# Sequence changes in a nanobody designed against a DUF1330 protein

The target is a bacterial DUF1330 domain-containing protein.

Target sequence: MASAYIVFVRERSVDGDALAHYSALVPPTFAGRNVNFHVAYGRQEVLEGPKADGVVVLEFESWDEARRWYDSPEYQAAIPVRQGGATFRAILVEGTA

Starting nanobody, numbered sequentially along the chain: DVQLVESGGGLVQPGGSLRLSCAASGRTSSIYITGWFRQAPGKAREFVVAINWDGGTQDAVSLEGRFTISRDNAKNTVYLQINSLRPEDTAVYYCASDTSPLPGFYPTVENFDYWGQGTLVTVSS

Predicted starting complex, target first:
């Protein structure tokens, strides 16, 4: 079963208090799940396209596990708070292995 | 097992600049992120800027453009450059670090286990 990844690109940040609130809500949503952070707001350079304030890349065991986390009641409750703080792109992709 | 010592605070005039230093010692190879926070009188400690081990940075949304973070790995020292100082920048500035990866979220006080004693910046009015 191939790993799956969710790529978050924070494009435009507008409310630091909302982002801080989101940051407090999210860690419990990973409880009991096998999530690996490959990119977490590290050094970046936008080679083409709009500005990005940061990138996160999460690895899940499978597409279904990524969907279960994203669709979990706990994470779904955090999404409006996240969106209040910044514009994001969140893209689920399947890995080659 | 990580100790942080800030320096460089003092009295400055509005419009001036100041560079704060945060020297780390102890188990410094374990530091994942170093950040600056500040606390003005009567207010909560608030995030200013942070730098990751690989050089990635995050800035506080409301302070973008006046606060620049940098690092000298040879000296285990992180710097905060504060430009165009204003009276509302008067605060105790704290250096903080953590040895666990942040999940890529906005830094908060609760994310950091190691703290310096703080250095006072006073901007005269």
């Amino acid at each position: 079963m191939a790993s799956a990844y969710i790529v978050f690109v924070r494009e435009r940040s507008v409310d630091g208090d909302a982002l801080a609130h989101y940051s407090a809500l999210v860690p419990p949503t990973f409880a009991g799940r096998n999530v690996n952070f490959h990119v977490a707001y590290g050094r970046q350079e936008v080679l083409e396209g709009p500005k990005a304030d940061g990138v996160v890349v999460l690895e899940f065991e499978s597409w279904d596990e990524a969907r279960r986390w994203y669709d979990s009641p706990e994470y779904q409750a955090a999404i409006p708070v996240r969106q209040g703080g910044a514009t994001f792109r969140a893209i689920l992709v399947e890995g080659t292995a | 097992d990580v100790q942080l010592v800030e320096s460089g605070g003092g009295l400055v005039q509005p419009g001036g600049s100041l560079r704060l230093s945060c020297a780390a010692s102890g188990r410094t190879s374990s530091i994942y992120i170093t950040g600056w926070f500040r606390q003005a009188p009567g207010k909560a400690r608030e995030f200013v800027v942070a730098i990751n081990w690989d050089g990635g940075t995050q800035d506080a949304v409301s302070l973008e453009g006046r606060f620049t973070i940098s690092r000298d790995n040879a000296k285990n020292t992180v710097y905060l450059q504060i430009n165009s100082l204003r009276p509302e920048d008067t605060a105790v500035y704290y250096c903080a670090s953590d040895t666990s990866p942040l999940p890529g979220f906005y830094p908060t006080v609760e994310n950091f286990d190691y703290w310096g004693q703080g250095t006072l910046v006073t901007v005269s009015s």

All structures and binding outcomes here are computed rather than measured.

## 1. Y106Q

Binder Y106, in CDR3, lies against the target's helical residues G16, L19 and A20 and forms a backbone hydrogen bond to S23. By the model's reckoning, Y106Q is a far weaker binder than the starting design, which is retained. The mutant has no reliable bound pose. Glutamine probably cannot replace the broad ring that covers this helix surface.

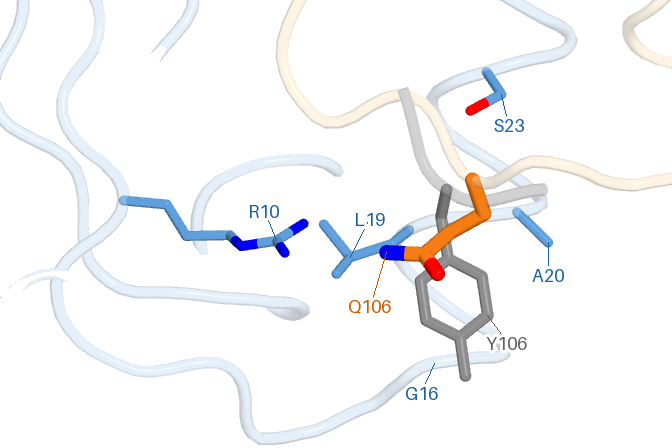
Y106Q, with the old side chain in gray, the new one in orange and target R10, G16, L19, A20 and S23 in blue. In every panel, a dashed line is a polar contact in that particular model; only those that persist from model to model count as bonds in the text.

## 2. G104I

Binder G104, in CDR3, only grazes target A40, Y41 and V56. The G104I mutant shows greatly improved predicted binding and becomes the best design so far. I104 merely brushes target Y41, while binder P103 gains packing on A40. Binder N52 and Q58 lose hydrogen bonds to target A40 and R10, respectively, and binder F105 leaves Y22. These contacts do not explain the gain; replacing a flexible glycine may steady the loop.

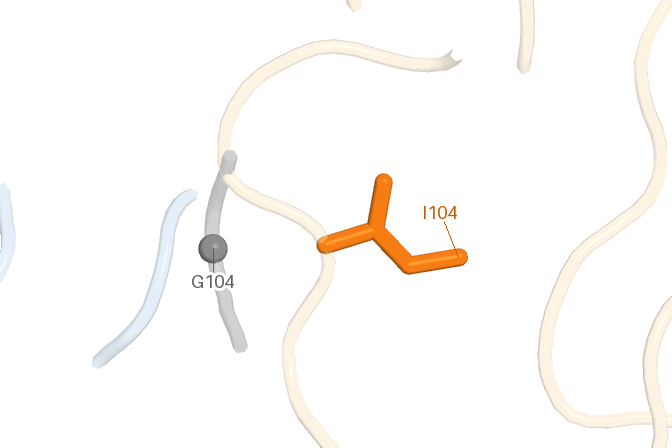
G104I, with the old binder superimposed on the new pose.

## 3. W53D/G55N/F105L

In CDR2, W53 has no lasting target contact and G55 skims target R43. In CDR3, F105 meets target S23, V26, F37, Y41 and V56. The prediction for W53D/G55N/F105L is likely better binding, and all three changes carry forward. L105 keeps S23, V26 and Y41 and adds a backbone hydrogen bond to S23, while the two CDR2 residues remain peripheral. Leucine may fit this largely nonpolar patch better, but its contribution is not isolated.

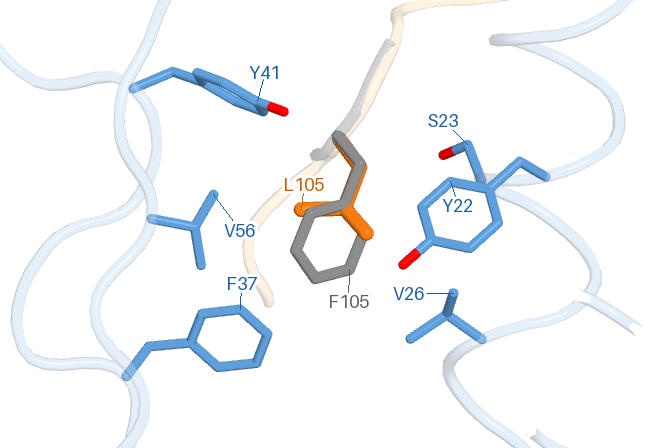
F105L beside target Y22, S23, V26, F37, Y41 and V56.

## 4. Y106H

This change puts histidine in place of the CDR3 tyrosine that contacts target G16, L19, A20 and S23. As modelled, Y106H binds far more weakly than the best design so far and is dropped. No dependable complex emerges, suggesting that a smaller, more polar ring is insufficient on this helix.

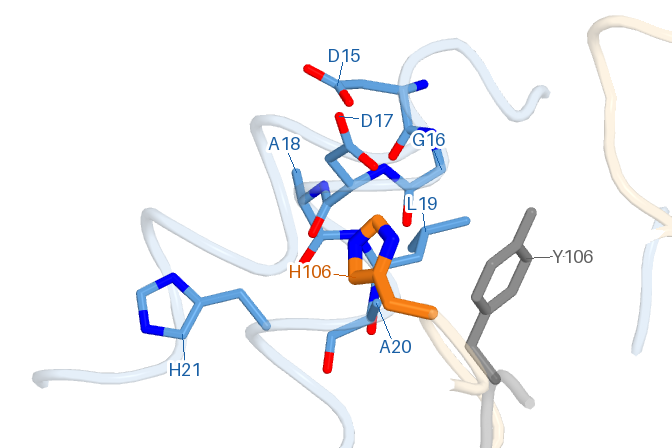
Y106H overlaid on the earlier pose, near target G16, L19, A20 and H21.

## 5. D54F/Q58N/L105G

In CDR2, D54 now only brushes target G42 and R43, and Q58 rests on Y41. CDR3's L105 contacts target S23, V26 and Y41. D54F/Q58N/L105G shows sharply reduced computed binding and is discarded. Its placement on the target is uncertain. Removing the leucine side chain plausibly leaves a gap, although either CDR2 change could also contribute.

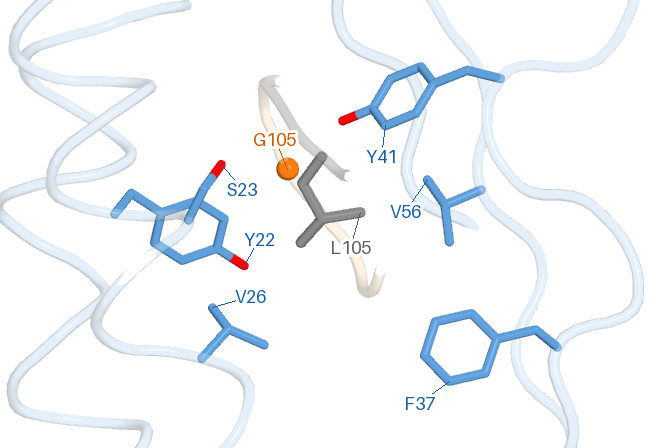
L105G with target Y22, S23, V26, F37, Y41 and V56.

## 6. N52T/P103V/Y106F

CDR2's N52 hydrogen-bonds to the backbone of target Y41. In CDR3, P103 sits against target F37 and A40, and Y106 covers G16, L19 and A20. For N52T/P103V/Y106F, the expectation is much worse binding, so none of the changes is kept. No trustworthy pose results. With three contact residues altered together, the loss cannot be assigned to the missing tyrosine hydroxyl.

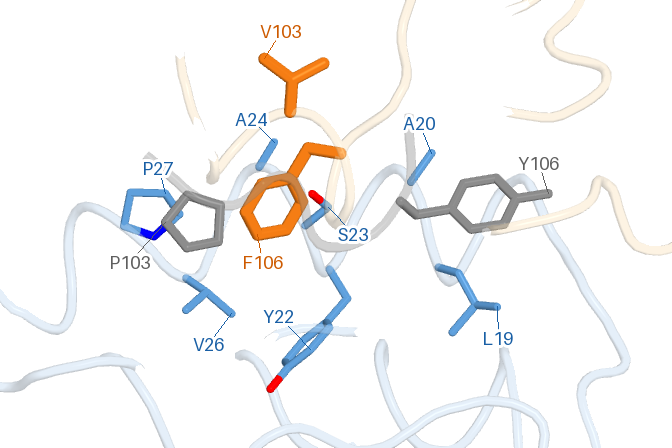
Y106F and P103V overlaid on the earlier pose, near target L19, A20, S23 and V26.

## 7. L105M

Binder L105 packs against target S23, V26 and Y41, with a backbone hydrogen bond to S23. The model rates L105M a weaker binder than the best design so far, and leucine stays. Methionine preserves the hydrogen bond but trades target V26 for Y22. Its flexible, unbranched chain may fill this patch less snugly than leucine does.

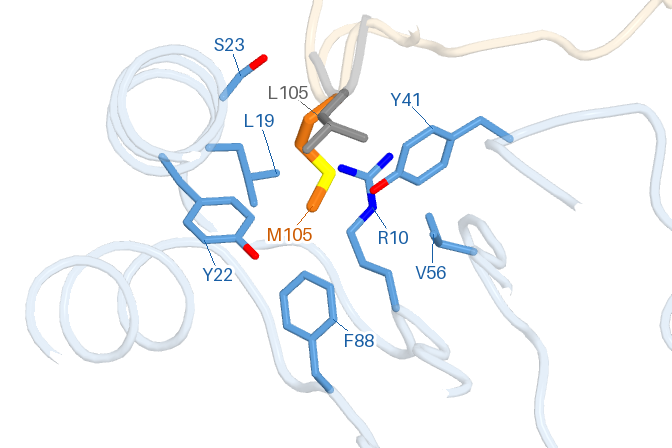
L105M among target L19, Y22, S23, Y41 and V56.

## 8. N52D/N55T/Y106W

Binder N52 bonds to the target's Y41 backbone, N55 grazes target R43, and Y106 lies on the helix around target L19. N52D/N55T/Y106W shows much poorer predicted binding and is set aside. The model cannot place it reliably. Tryptophan may be too bulky, and aspartate lacks asparagine's side-chain hydrogen-bond donor, but these effects cannot be separated.

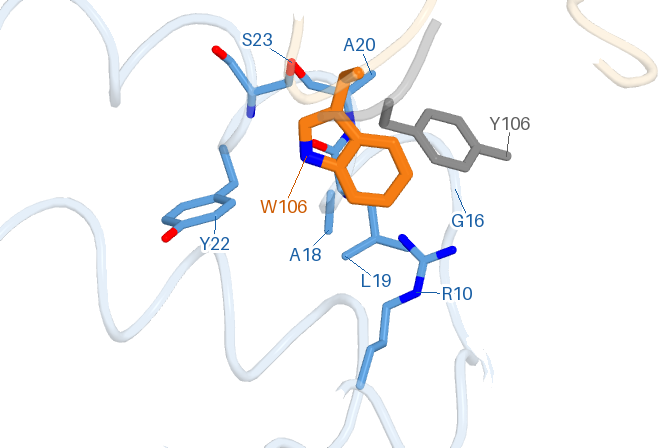
Y106W overlaid on the earlier pose, near target G16, L19, A20 and S23.

## 9. T57N

Binder T57, in CDR2, makes only glancing contact with target Y41. In short, T57N is predicted to bind far worse, and threonine is retained. N57 still grazes Y41, but binder N52 loses its hydrogen bond to that residue's backbone, and framework V61 loses contact with target D15. The β-branched threonine may support a local conformation that positions these neighbours.

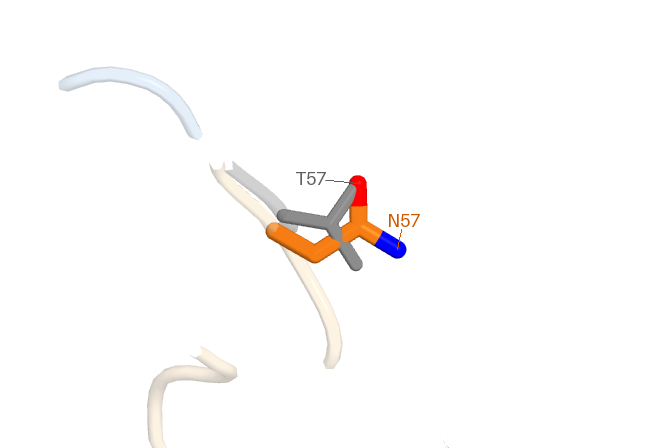
T57N, with no target residue near enough to draw.

## 10. D54T/L102V

Binder D54 lightly touches the target loop at G42 and R43, while L102, in CDR3, has no persistent target contact. By the model's estimate, D54T/L102V is a stronger binder than the best design so far and replaces it. T54 forms a backbone-to-backbone hydrogen bond with target R43, and binder N52 and Q58 regain their bonds to A40 and R10. CDR2 appears better seated, though either change could be responsible.

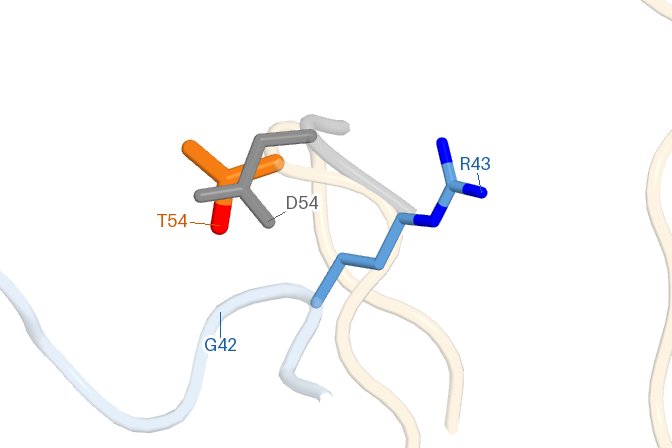
D54T beside target G42 and R43.

## 11. T108I

Binder T108, in CDR3, rests on target A20. T108I shows reduced binding in the prediction and is not adopted. Isoleucine touches the same alanine, so the contacts leave the decline unexplained. A small polar side chain may simply suit this position better.

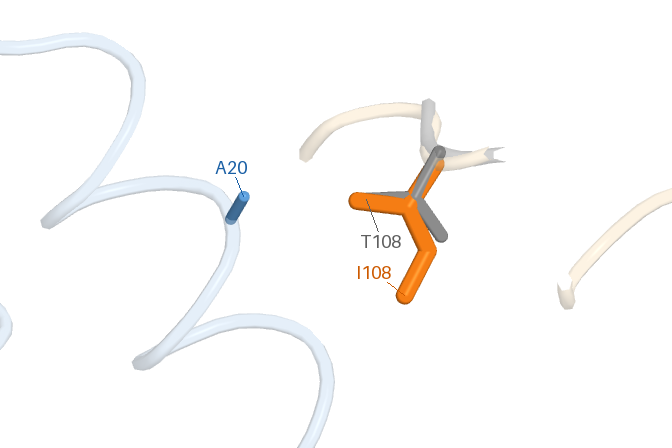
T108I beside target A20.

## 12. P103I/L105T

Binder P103 contacts target F37 and A40, and L105 contacts target S23, V26 and Y41. The computed verdict on P103I/L105T is likely much worse binding, and both changes are dropped. I103 adds target Y41. T105 makes backbone hydrogen bonds to target R10 and S23 but exchanges V26 for Y22, while binder Q58 comes off Y41. The loss of V26 echoes L105M, and losing proline's rigidity may also matter.

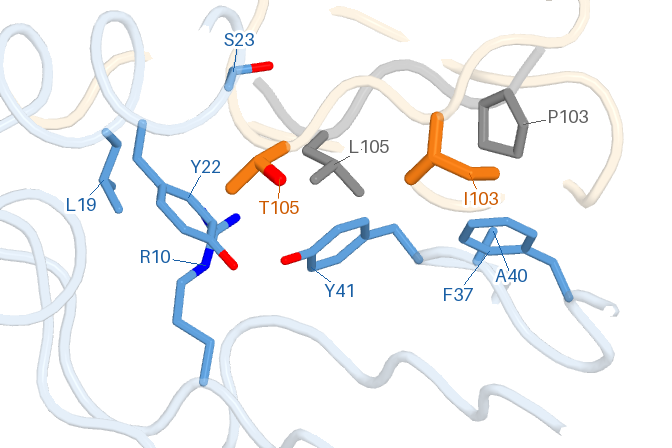
L105T and P103I with target R10, Y22, S23, F37, A40 and Y41.

## 13. N55E/L105T/Y106V

Binder N55 skims target R43, L105 meets target S23, V26 and Y41, and Y106 covers target G16, L19 and A20. The model makes N55E/L105T/Y106V a far weaker binder than the best design so far, which stands. There is no credible bound arrangement. Shortening two adjacent CDR3 side chains probably removes packing, though each change's share is unknown.

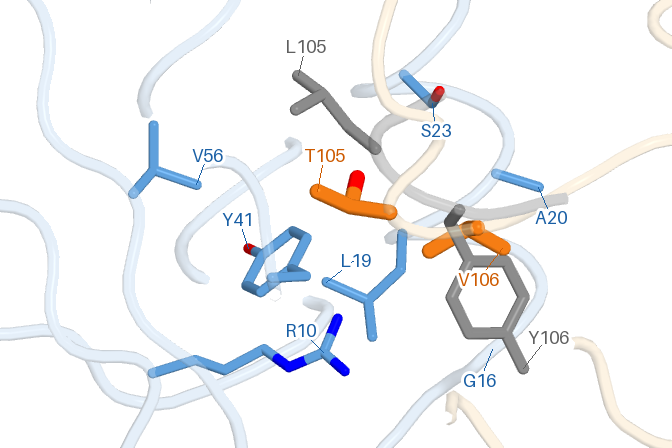
L105T and Y106V overlaid on the earlier pose, near target G16, L19, A20, S23 and Y41.

## 14. I33E

Binder I33, in CDR1, makes no consistent contact with the target. I33E shows improved predicted binding and is carried forward. Glutamate has no steady target partner either, so direct contacts do not account for the result. An indirect effect on loop conformation or surface charge is possible.

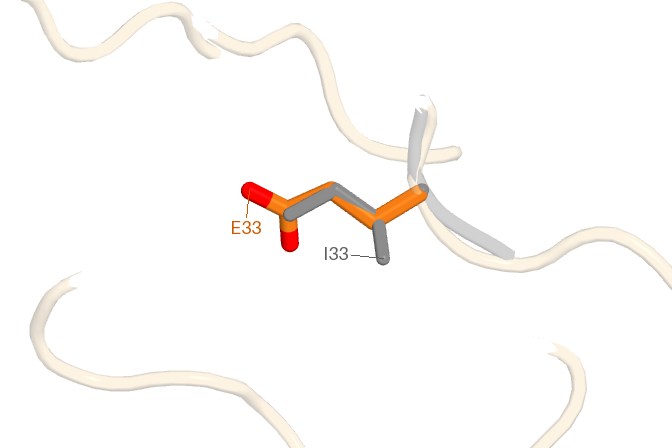
I33E, with no target residue within drawing distance.

## 15. Y106V

Valine here replaces binder Y106, which contacts target G16, L19, A20 and S23, with no accompanying change. The forecast for Y106V is far worse binding, so tyrosine remains. The mutant yields no reliable pose. Hydrophobicity alone seems inadequate, presumably because valine cannot span the surface that the ring covers.

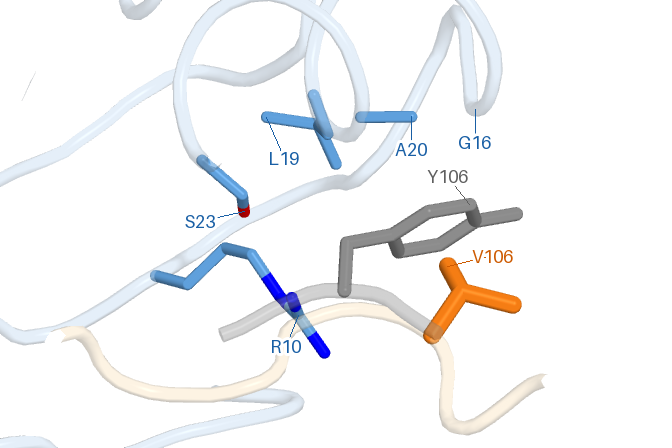
Y106V with target R10, G16, L19, A20 and S23.

## 16. T54V/G56Y/L105A

In CDR2, T54 shares a backbone hydrogen bond with target R43, and G56 brushes Y41, G42 and R43. Binder L105 now touches target S23, V26, F37 and Y41. T54V/G56Y/L105A shows greatly reduced modelled binding and is discarded. Its pose is unresolved. Alanine may underfill the leucine site, and tyrosine may crowd the target loop, but neither is tested alone.

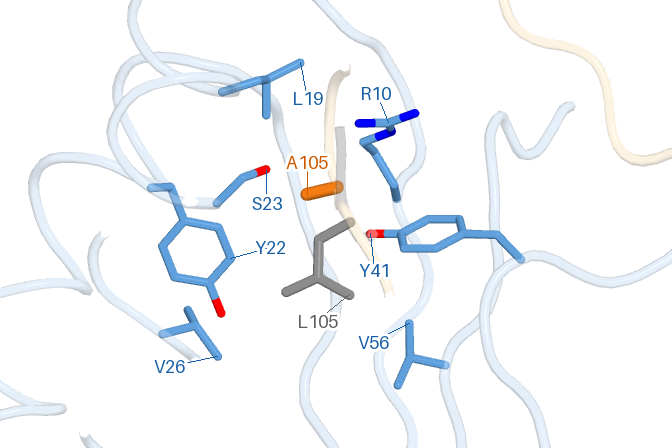
L105A among target Y22, S23, V26, Y41 and V56.

## 17. T54D/L105W

Binder T54 pairs with the backbone of target R43, and L105 lies against target S23, V26, F37 and Y41. According to the model, T54D/L105W is a weaker binder than the best design so far and is not kept. D54 preserves the backbone bond, which therefore does not require threonine. W105 adds target F30 and A40 and a backbone hydrogen bond to S23. Its bulk may carry a cost despite the wider contact, or the restored charge at position 54 may be unfavourable.

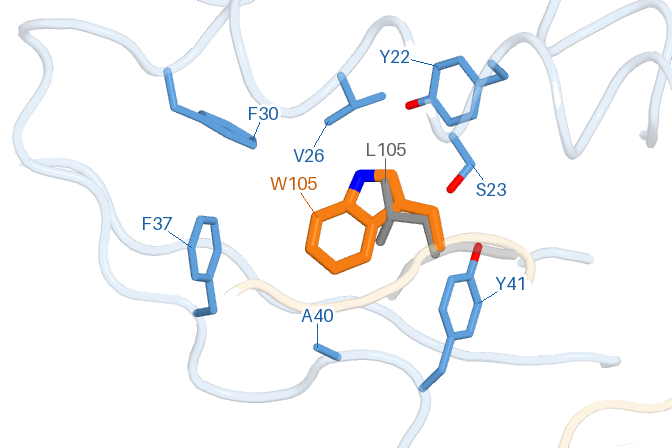
L105W with target S23, V26, F30, F37, A40 and Y41.

## The final design and what the target favours

The best design overall carries I33E/W53D/D54T/G55N/L102V/G104I/F105L. It is predicted to bind far better than the starting design, and its interface is modelled with confidence.

Final sequence: DVQLVESGGGLVQPGGSLRLSCAASGRTSSIYETGWFRQAPGKAREFVVAINDTNGTQDAVSLEGRFTISRDNAKNTVYLQINSLRPEDTAVYYCASDTSPVPILYPTVENFDYWGQGTLVTVSS

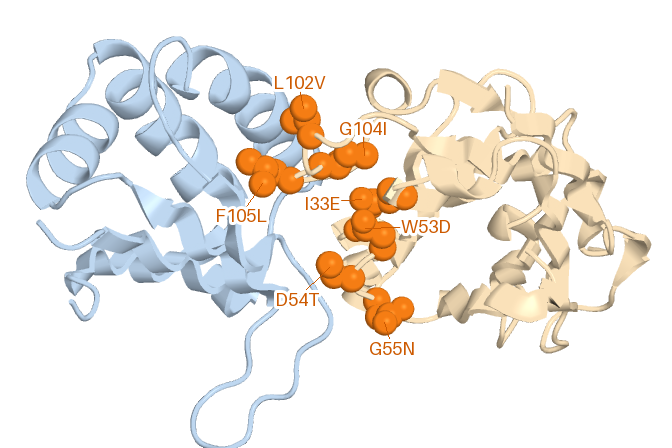
The final complex, with the target in pale blue, the binder in pale orange and side chains that differ from the start as orange spheres.

The predictions favour a CDR3 with tyrosine at 106 across the target helix at G16, L19 and A20, and a medium-sized, branched leucine at 105 against target S23, V26, F37 and Y41. Proline at 103 covers target F37 and A40, and threonine is preferred to isoleucine at 108, beside A20.

CDR2 supplies most of the hydrogen bonds: N52 to the backbone of target A40 and Y41, the backbone of residue 54 to R43, and Q58 to R10. Framework V61 adds packing on target S13, V14 and G16. The predictions also favour binder I104, E33 and T57, although these have little or no direct contact.

The changes to avoid, on this computed evidence, are replacing binder Y106, putting asparagine at 57, and exchanging L105 for methionine. Much smaller or larger residues at 105 also look unfavourable, though they appear only alongside other changes. A side chain that reaches more of this target does not necessarily improve predicted binding.